The target is the division/cell wall cluster transcriptional repressor MraZ, from Mycoplasmatota.

Target sequence: MNNIYGQFNRNLDDRNRVILPVKIRDLLGTKFYITIGMNGVIELRSEKEFQKLTESLTYESNFDPLVRKLKRFWLGNSQEIELDSQNRFIIPKTYLDKAAIQKEVLLLGVGDIVEIWNPQVYQQYLDSISEEELLEAANAFASRQNAFK

Starting binder sequence: SAGGMADLTDEQAEAILEVVFYVIEIGPEFAREFFDEDDAEDLRELVEAHPSVYRSHSRRDRDELEELLAAQ

Backbone model:
Amino acid sequence: MNNIYGQFNRNLDDRNRVILPVKIRDLLGTKFYITIGMNGVIELRSEKEFQKLTESLTYESNFDPLVRKLKRFWLGNSQEIELDSQNRFIIPKTYLDKAAIQKEVLLLGVGDIVEIWNPQVYQQYLDSISEEELLEAANAFASRQNAFK
Amino acid sequence: SAGGMADLTDEQAEAILEVVFYVIEIGPEFAREFFDEDDAEDLRELVEAHPSVYRSHSRRDRDELEELLAAQ
Repeated sequence: MNNIYGQFNRNLDDRNRVILPVKIRDLLGTKFYITIGMNGVIELRSEKEFQKLTESLTYESNFDPLVRKLKRFWLGNSQEIELDSQNRFIIPKTYLDKAAIQKEVLLLGVGDIVEIWNPQVYQQYLDSISEEELLEAANAFASRQNAFK
Repeated sequence: SAGGMADLTDEQAEAILEVVFYVIEIGPEFAREFFDEDDAEDLRELVEAHPSVYRSHSRRDRDELEELLAAQ
């Protein structure tokens, strides 16, 4: 199984480069794809995983409006990245802005992909998800009680 | 698709769902605007035709998609 797991803390240098951890490089390769979500989570995929996804979206029935829309959105939010000789890569400035990253970077291996976060934003996300999960349970319970009034 | 969502392979359905969840992660308001009623119909067909692919996703992801589809 070629899954990537673990947390790695890094800093950007003065040219917005980050050193890719060796364990991640061994699985991701020296050429890979970076995707930005509008929620500010940056995703890295190996060339193999990215091509597998895009080829599955590029079959001959590509006249489906939904599939075309999804493919366009995905490709428009992705870029090819290549490591330099010191295993560093540049994160595009626009991606850094959307991720609220200035210096500190957290890399999370989560199976087939690597996520990149602002560490403080990641902690806030963890705190809010626990809170949201409790709120959703409470709201679902309240809704059932109101339905039986 | 020309043959509908049932004619897709599980691998194609997986790719579609992966990008669908990518859009949903942006936020429920964005996802609601991104997917129209015809898209929702296609997604319902996709999920019904590829149950093993759909169930391989987390409970949280599945609940979010079902909420989106119910809102249409």

Every structure and outcome here is a computed prediction, and nothing has been measured.

## Candidate 1: I16E

Q: How does I16E, in the binder's first helix, bind compared with the starting baseline?

A: It is predicted to bind far more weakly and is dropped. Ile16 rests against the target's Val67, whereas the glutamate variant cannot be placed reliably on the target. A charge is probably costly in this hydrophobic spot.

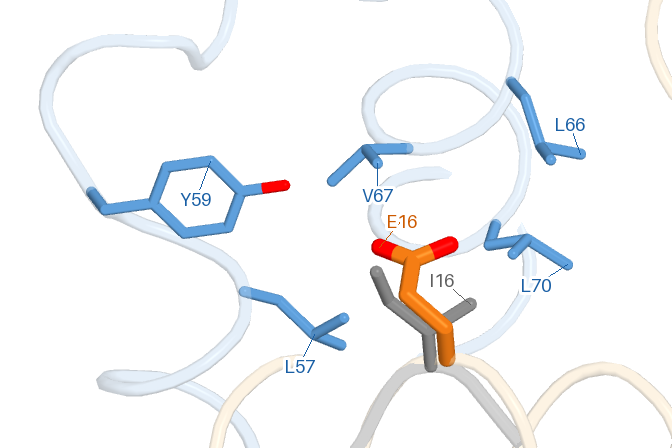
I16E laid onto the baseline's pose, with the old side chain gray, the new one orange, and target residues Leu57, Tyr59, Leu66, Val67 and Leu70 blue. In every panel, a dashed line is a polar contact in that particular model; only those that persist from model to model count as bonds in the text.

## Candidate 2: A15R

Q: Does A15R, also in the first helix, improve binding?

A: No, it is a predicted regression, so Ala15 stays. Alanine fits against the target's Ser56 and Leu57, while arginine meets Leu53 and Ser56. Elsewhere, binder Gln12 gains a hydrogen bond to target Glu60, but the backbone of binder Glu25 loses its bond to target Asn39. The long side chain may disturb how the helix sits.

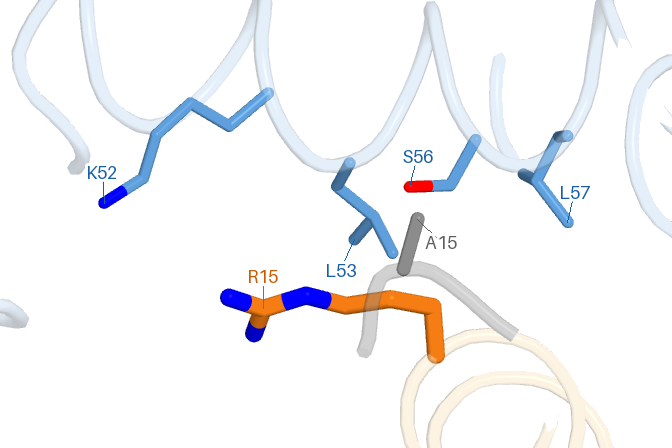
A15R beside target residues Lys52, Leu53, Ser56 and Leu57.

## Candidate 3: V20L

Q: What effect does V20L have on binding?

A: The modelled effect is about neutral, and the baseline stands. Val20, in the first helix, lies against the target's Leu70, which leucine only grazes. The larger side chain seems to add no useful packing.

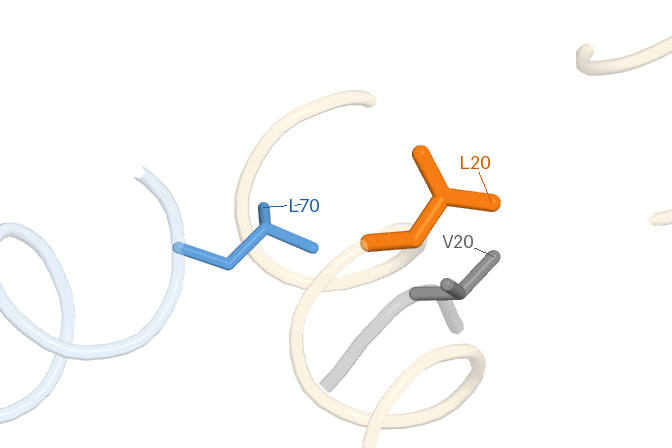
V20L next to the target's Leu70.

## Candidate 4: F34I

Q: What does F34I, in the second helix, do to binding strength?

A: Predicted strength falls sharply, and the edit is discarded. Phe34 contacts the target's Lys69, Leu70 and Phe73, and its backbone hydrogen-bonds to Lys69. With isoleucine, no dependable binding arrangement emerges. Its branching close to the backbone may suit this helical site poorly.

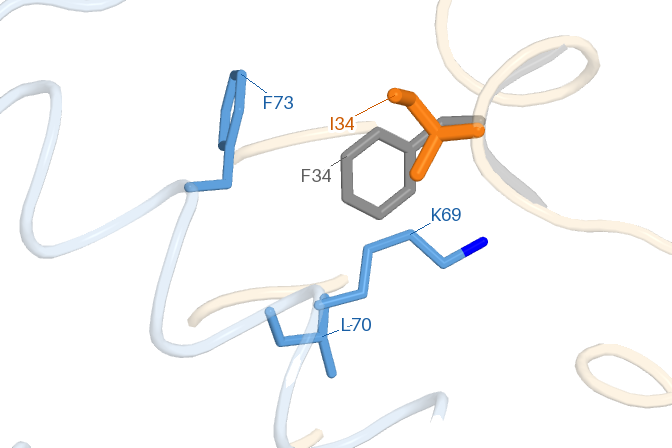
F34I superimposed on the baseline's pose, with target residues Lys69, Leu70 and Phe73.

## Candidate 5: I26Q

Q: How does the I26Q variant bind relative to the baseline?

A: It is predicted to bind more tightly and becomes the baseline. Ile26, in the first helix, touches the target's Met38 and Phe73. Glutamine keeps these contacts, reaches Gly37 and hydrogen-bonds to the Met38 backbone. Its amide probably helps by pairing with a polar backbone group while its carbon stem still packs.

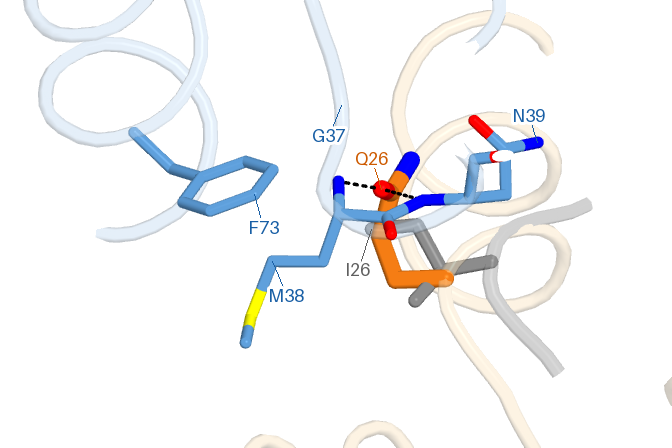
I26Q among target residues Gly37, Met38, Asn39 and Phe73.

## Candidate 6: V23F

Q: Is V23F, in the first helix, an improvement?

A: No, the prediction is a large regression, and Val23 remains. Valine contacts the target's Phe73. Phenylalanine also reaches Leu70, but the binder shifts. Despite new contacts with target Glu43 and Asn39, binder Ala15 and Val20 part from target Leu57 and Leu70, and binder Tyr22 loses its hydrogen bond to the target's Ile36 backbone. The ring appears too bulky.

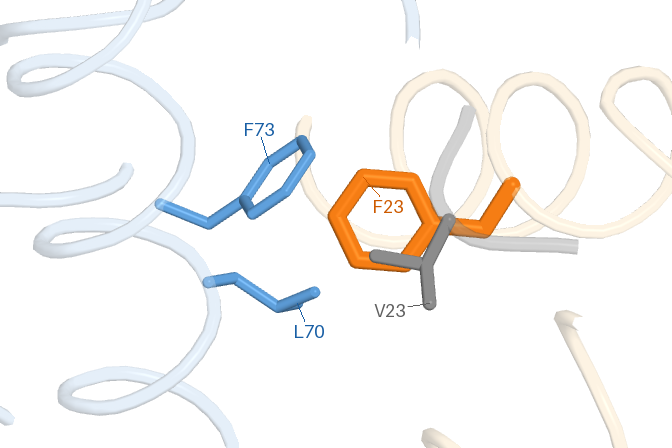
V23F with the target's Leu70 and Phe73.

## Candidate 7: F34M

Q: How does F34M affect binding?

A: Computed binding is essentially unaltered, so Phe34 is retained. Methionine loses the contact with target Leu70 but preserves the packing against Lys69 and Phe73 and the backbone hydrogen bond to Lys69. A flexible, unbranched chain can apparently stand in for the ring where isoleucine cannot.

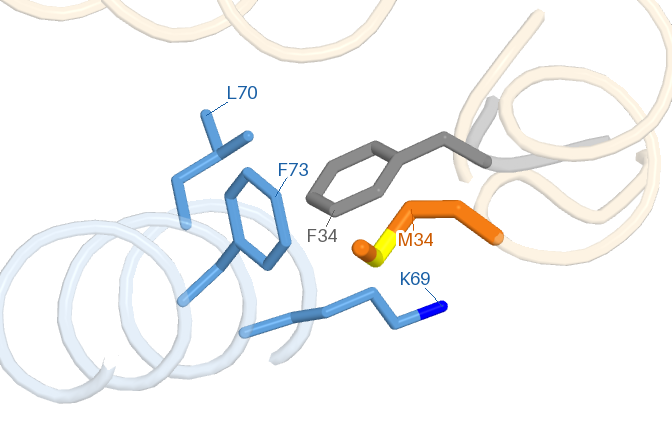
F34M alongside target residues Lys69, Leu70 and Phe73.

## Candidate 8: E11K

Q: What is the impact of E11K on binding strength?

A: Expected strength is about the same, and the edit is not kept. Glu11, in the first helix, only brushes the target's Lys52 and Ser56. Lysine settles against Lys52, and binder Tyr22 gains a hydrogen bond to target Asn77. Tolerance of a charge reversal suggests a peripheral position.

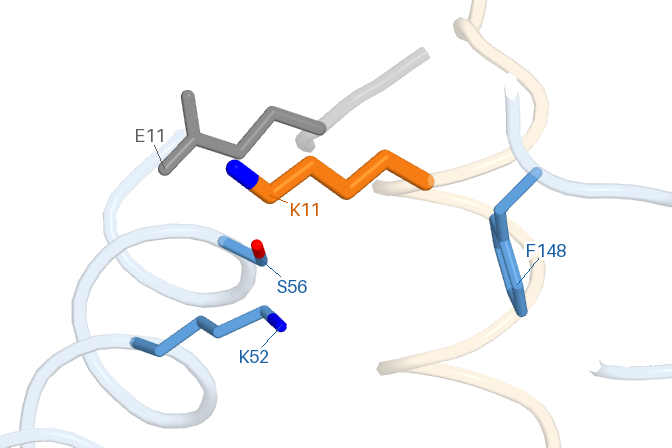
E11K shown with target residues Lys52, Ser56 and Phe148.

## Candidate 9: Q26L

Q: How does Q26L compare with the baseline?

A: It is modelled to bind more weakly, so Gln26 stays. Leucine covers the same target residues, Gly37, Met38 and Phe73, but its side chain cannot hydrogen-bond to the Met38 backbone. Isoleucine and leucine both trail glutamine, which points to the amide as the useful feature.

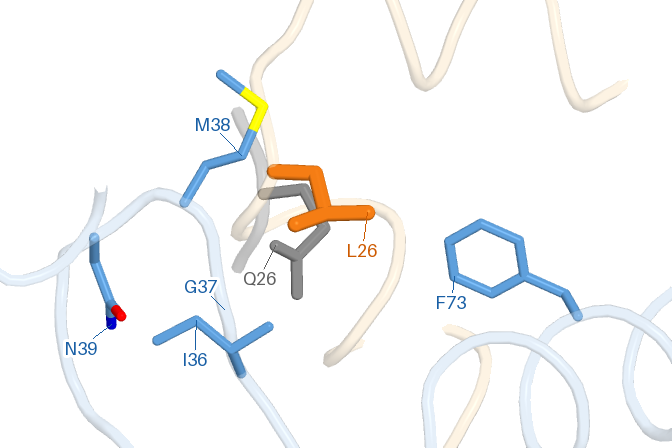
Q26L near the target's Ile36, Gly37, Met38, Asn39 and Phe73.

## Candidate 10: F30W

Q: Does F30W, in the second helix, make a better binder?

A: No, predicted binding worsens, and the baseline keeps Phe30. Phenylalanine touches the target's Met38 and Phe73, while tryptophan holds only Phe73. The broader ring may be unable to sit against both.

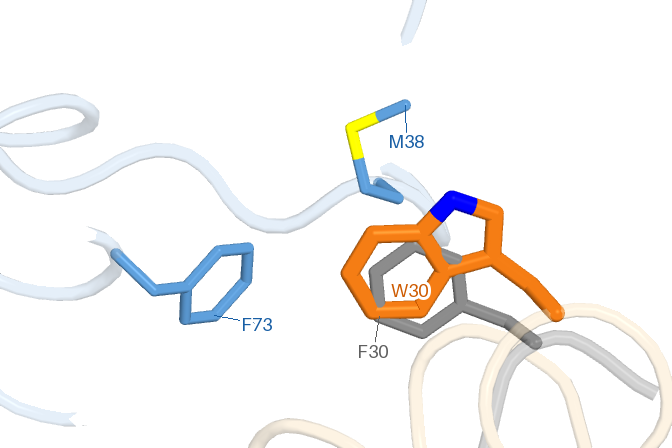
F30W beside target residues Met38 and Phe73.

## Candidate 11: D39W

Q: What is the effect of D39W, in the third helix?

A: It is strongly unfavourable in the prediction and is set aside. Asp39 lies against the target's Leu66 and forms a salt bridge with Lys69. Tryptophan contacts Pro65, Leu66 and Lys69 but gives up the bridge, and binder Ala15 loses touch with target Ser56. Added packing seems a poor substitute for the charge pair.

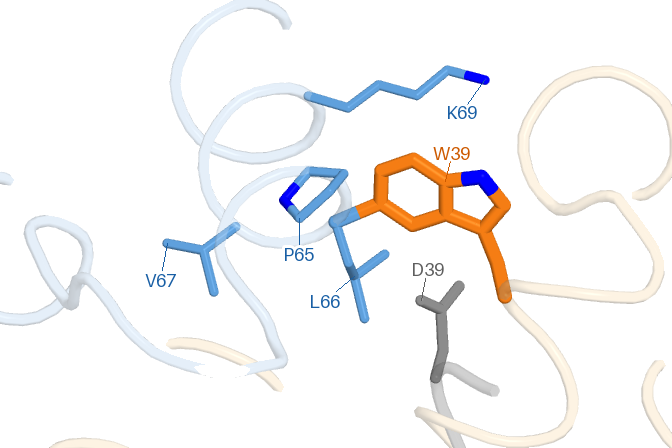
D39W with target residues Pro65, Leu66, Val67 and Lys69.

## Candidate 12: Y22M

Q: What happens to binding strength with Y22M?

A: Predicted strength increases, and Met22 joins Gln26 in the baseline. Tyr22, in the first helix, contacts the target's Ile36, Gly37, Phe73 and Trp74 and hydrogen-bonds to the Ile36 backbone. Methionine retains only Trp74. Its sulfur can pair well with aromatic rings, but the contacts do not explain the gain.

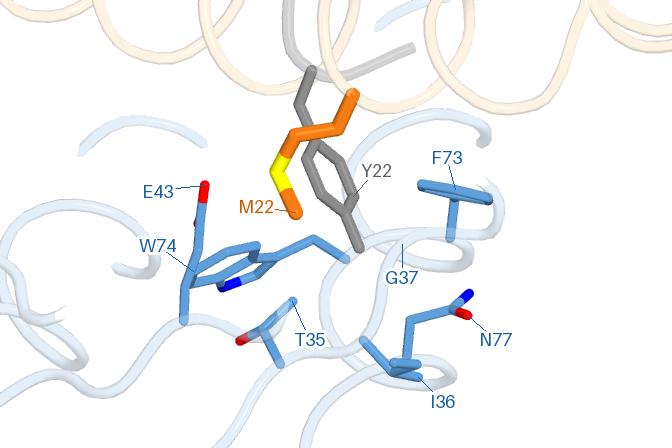
Y22M amid target residues including Ile36, Gly37, Phe73 and Trp74.

## Candidate 13: I16Y

Q: How does the I16Y variant bind compared with this baseline?

A: It is expected to bind far more weakly, so Ile16 remains against the target's Val67. As with glutamate, the binder's placement becomes too uncertain to read contacts from. Together, these results suggest that the site needs a nonpolar side chain of moderate size.

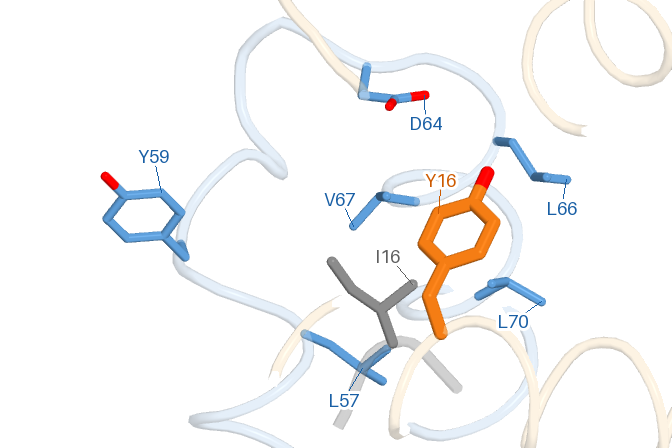
I16Y with the target's Leu57, Tyr59, Asp64, Leu66, Val67 and Leu70.

## Candidate 14: E25S

Q: Does E25S, in the first helix, improve binding?

A: Yes, it is a predicted improvement and is carried forward. Glu25 leans on the target's Asn39. Serine keeps that contact and adds a hydrogen bond to the Gly37 backbone, although binder Arg59 loses a salt bridge with target Glu136. The new bond may explain the gain, as may removing a negative charge that sits near target Glu43 in the starting design.

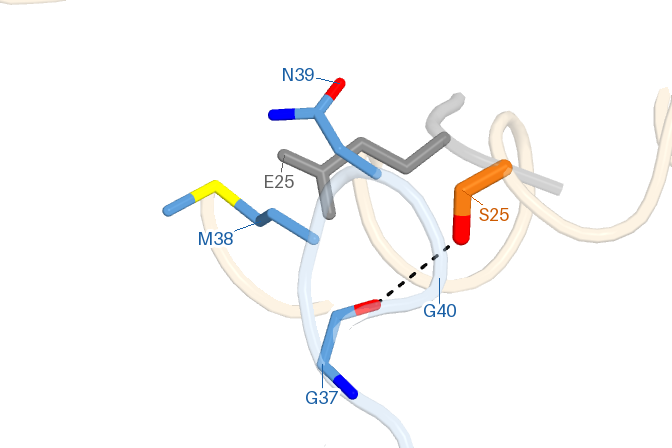
E25S next to target residues Gly37, Met38, Asn39 and Gly40.

## Candidate 15: D36N

Q: How does D36N, in a binder loop, affect binding?

A: The computed effect is roughly neutral, and Asp36 stays. Aspartate and asparagine both make only glancing contact with the target's Lys69, so the charge here probably contributes little.

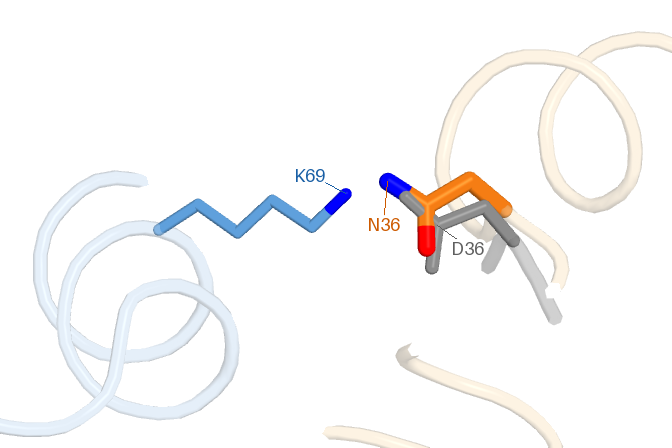
D36N near the target's Lys69.

## Candidate 16: S58M

Q: What impact does S58M have on binding strength?

A: Modelled strength hardly changes, and the edit is left out. Ser58 sits in a loop with no consistent target contact. Methionine reaches target Ala137, while binder Arg60 gains packing against target Tyr125 and a hydrogen bond to Ser128. These additions, away from the main patch, seem to matter little.

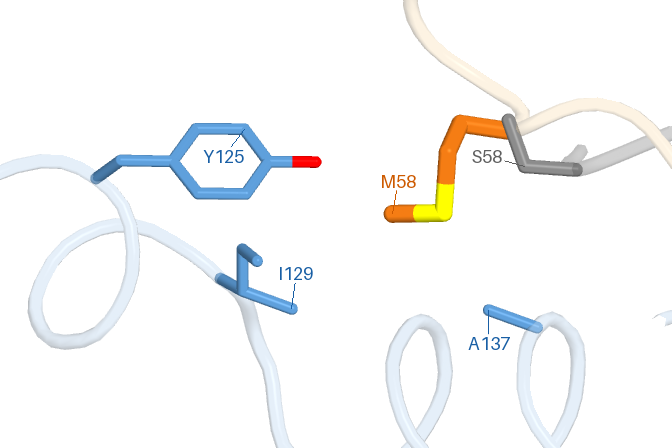
S58M with target residues Tyr125, Ile129 and Ala137.

## The resulting design

The best design carries I26Q, Y22M and E25S, and is predicted to bind far better than the start, with a confidently modelled interface.

Final binder sequence: SAGGMADLTDEQAEAILEVVFMVISQGPEFAREFFDEDDAEDLRELVEAHPSVYRSHSRRDRDELEELLAAQ

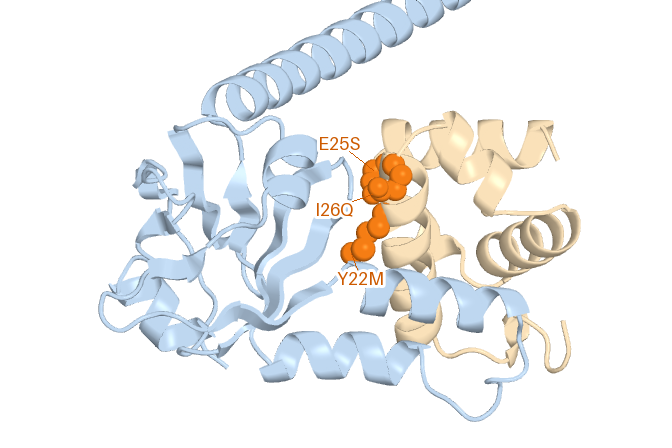
The whole final complex, with the target pale blue, the binder pale orange and the side chains that differ from the start as orange spheres.

## What MraZ wants from a binder

The predictions favour a closely fitted hydrophobic face on the binder's first helix. Small Ala15 sits against target Leu53, Ser56 and Leu57, and Ile16 meets target Val67. Binder Val19, Val20 and Val23 cover the target's Leu70, Phe73 and Trp74, and methionine is preferred to tyrosine at binder position 22, beside Trp74.

Binder Phe30, Phe34, Phe35 and Leu43 extend this face along the target helix from Leu66 to Phe73. Position 34 accepts phenylalanine or methionine, while position 39 favours aspartate, paired with target Lys69.

Near the target's Gly37 to Asn39, neutral polar side chains are favoured at binder positions 25 and 26. Ser25 hydrogen-bonds to the Gly37 backbone. Gln26 bonds to the Met38 backbone when introduced and to target Lys98 in the final model, so its exact partner is less certain.

The predictions argue against arginine at binder position 15, glutamate or tyrosine at 16, added ring bulk at 23 or 30, purely hydrophobic chains at 26, isoleucine at 34, and trading the salt bridge at 39 for tryptophan. Extra contacts from positions 11 and 58 bring no clear predicted benefit.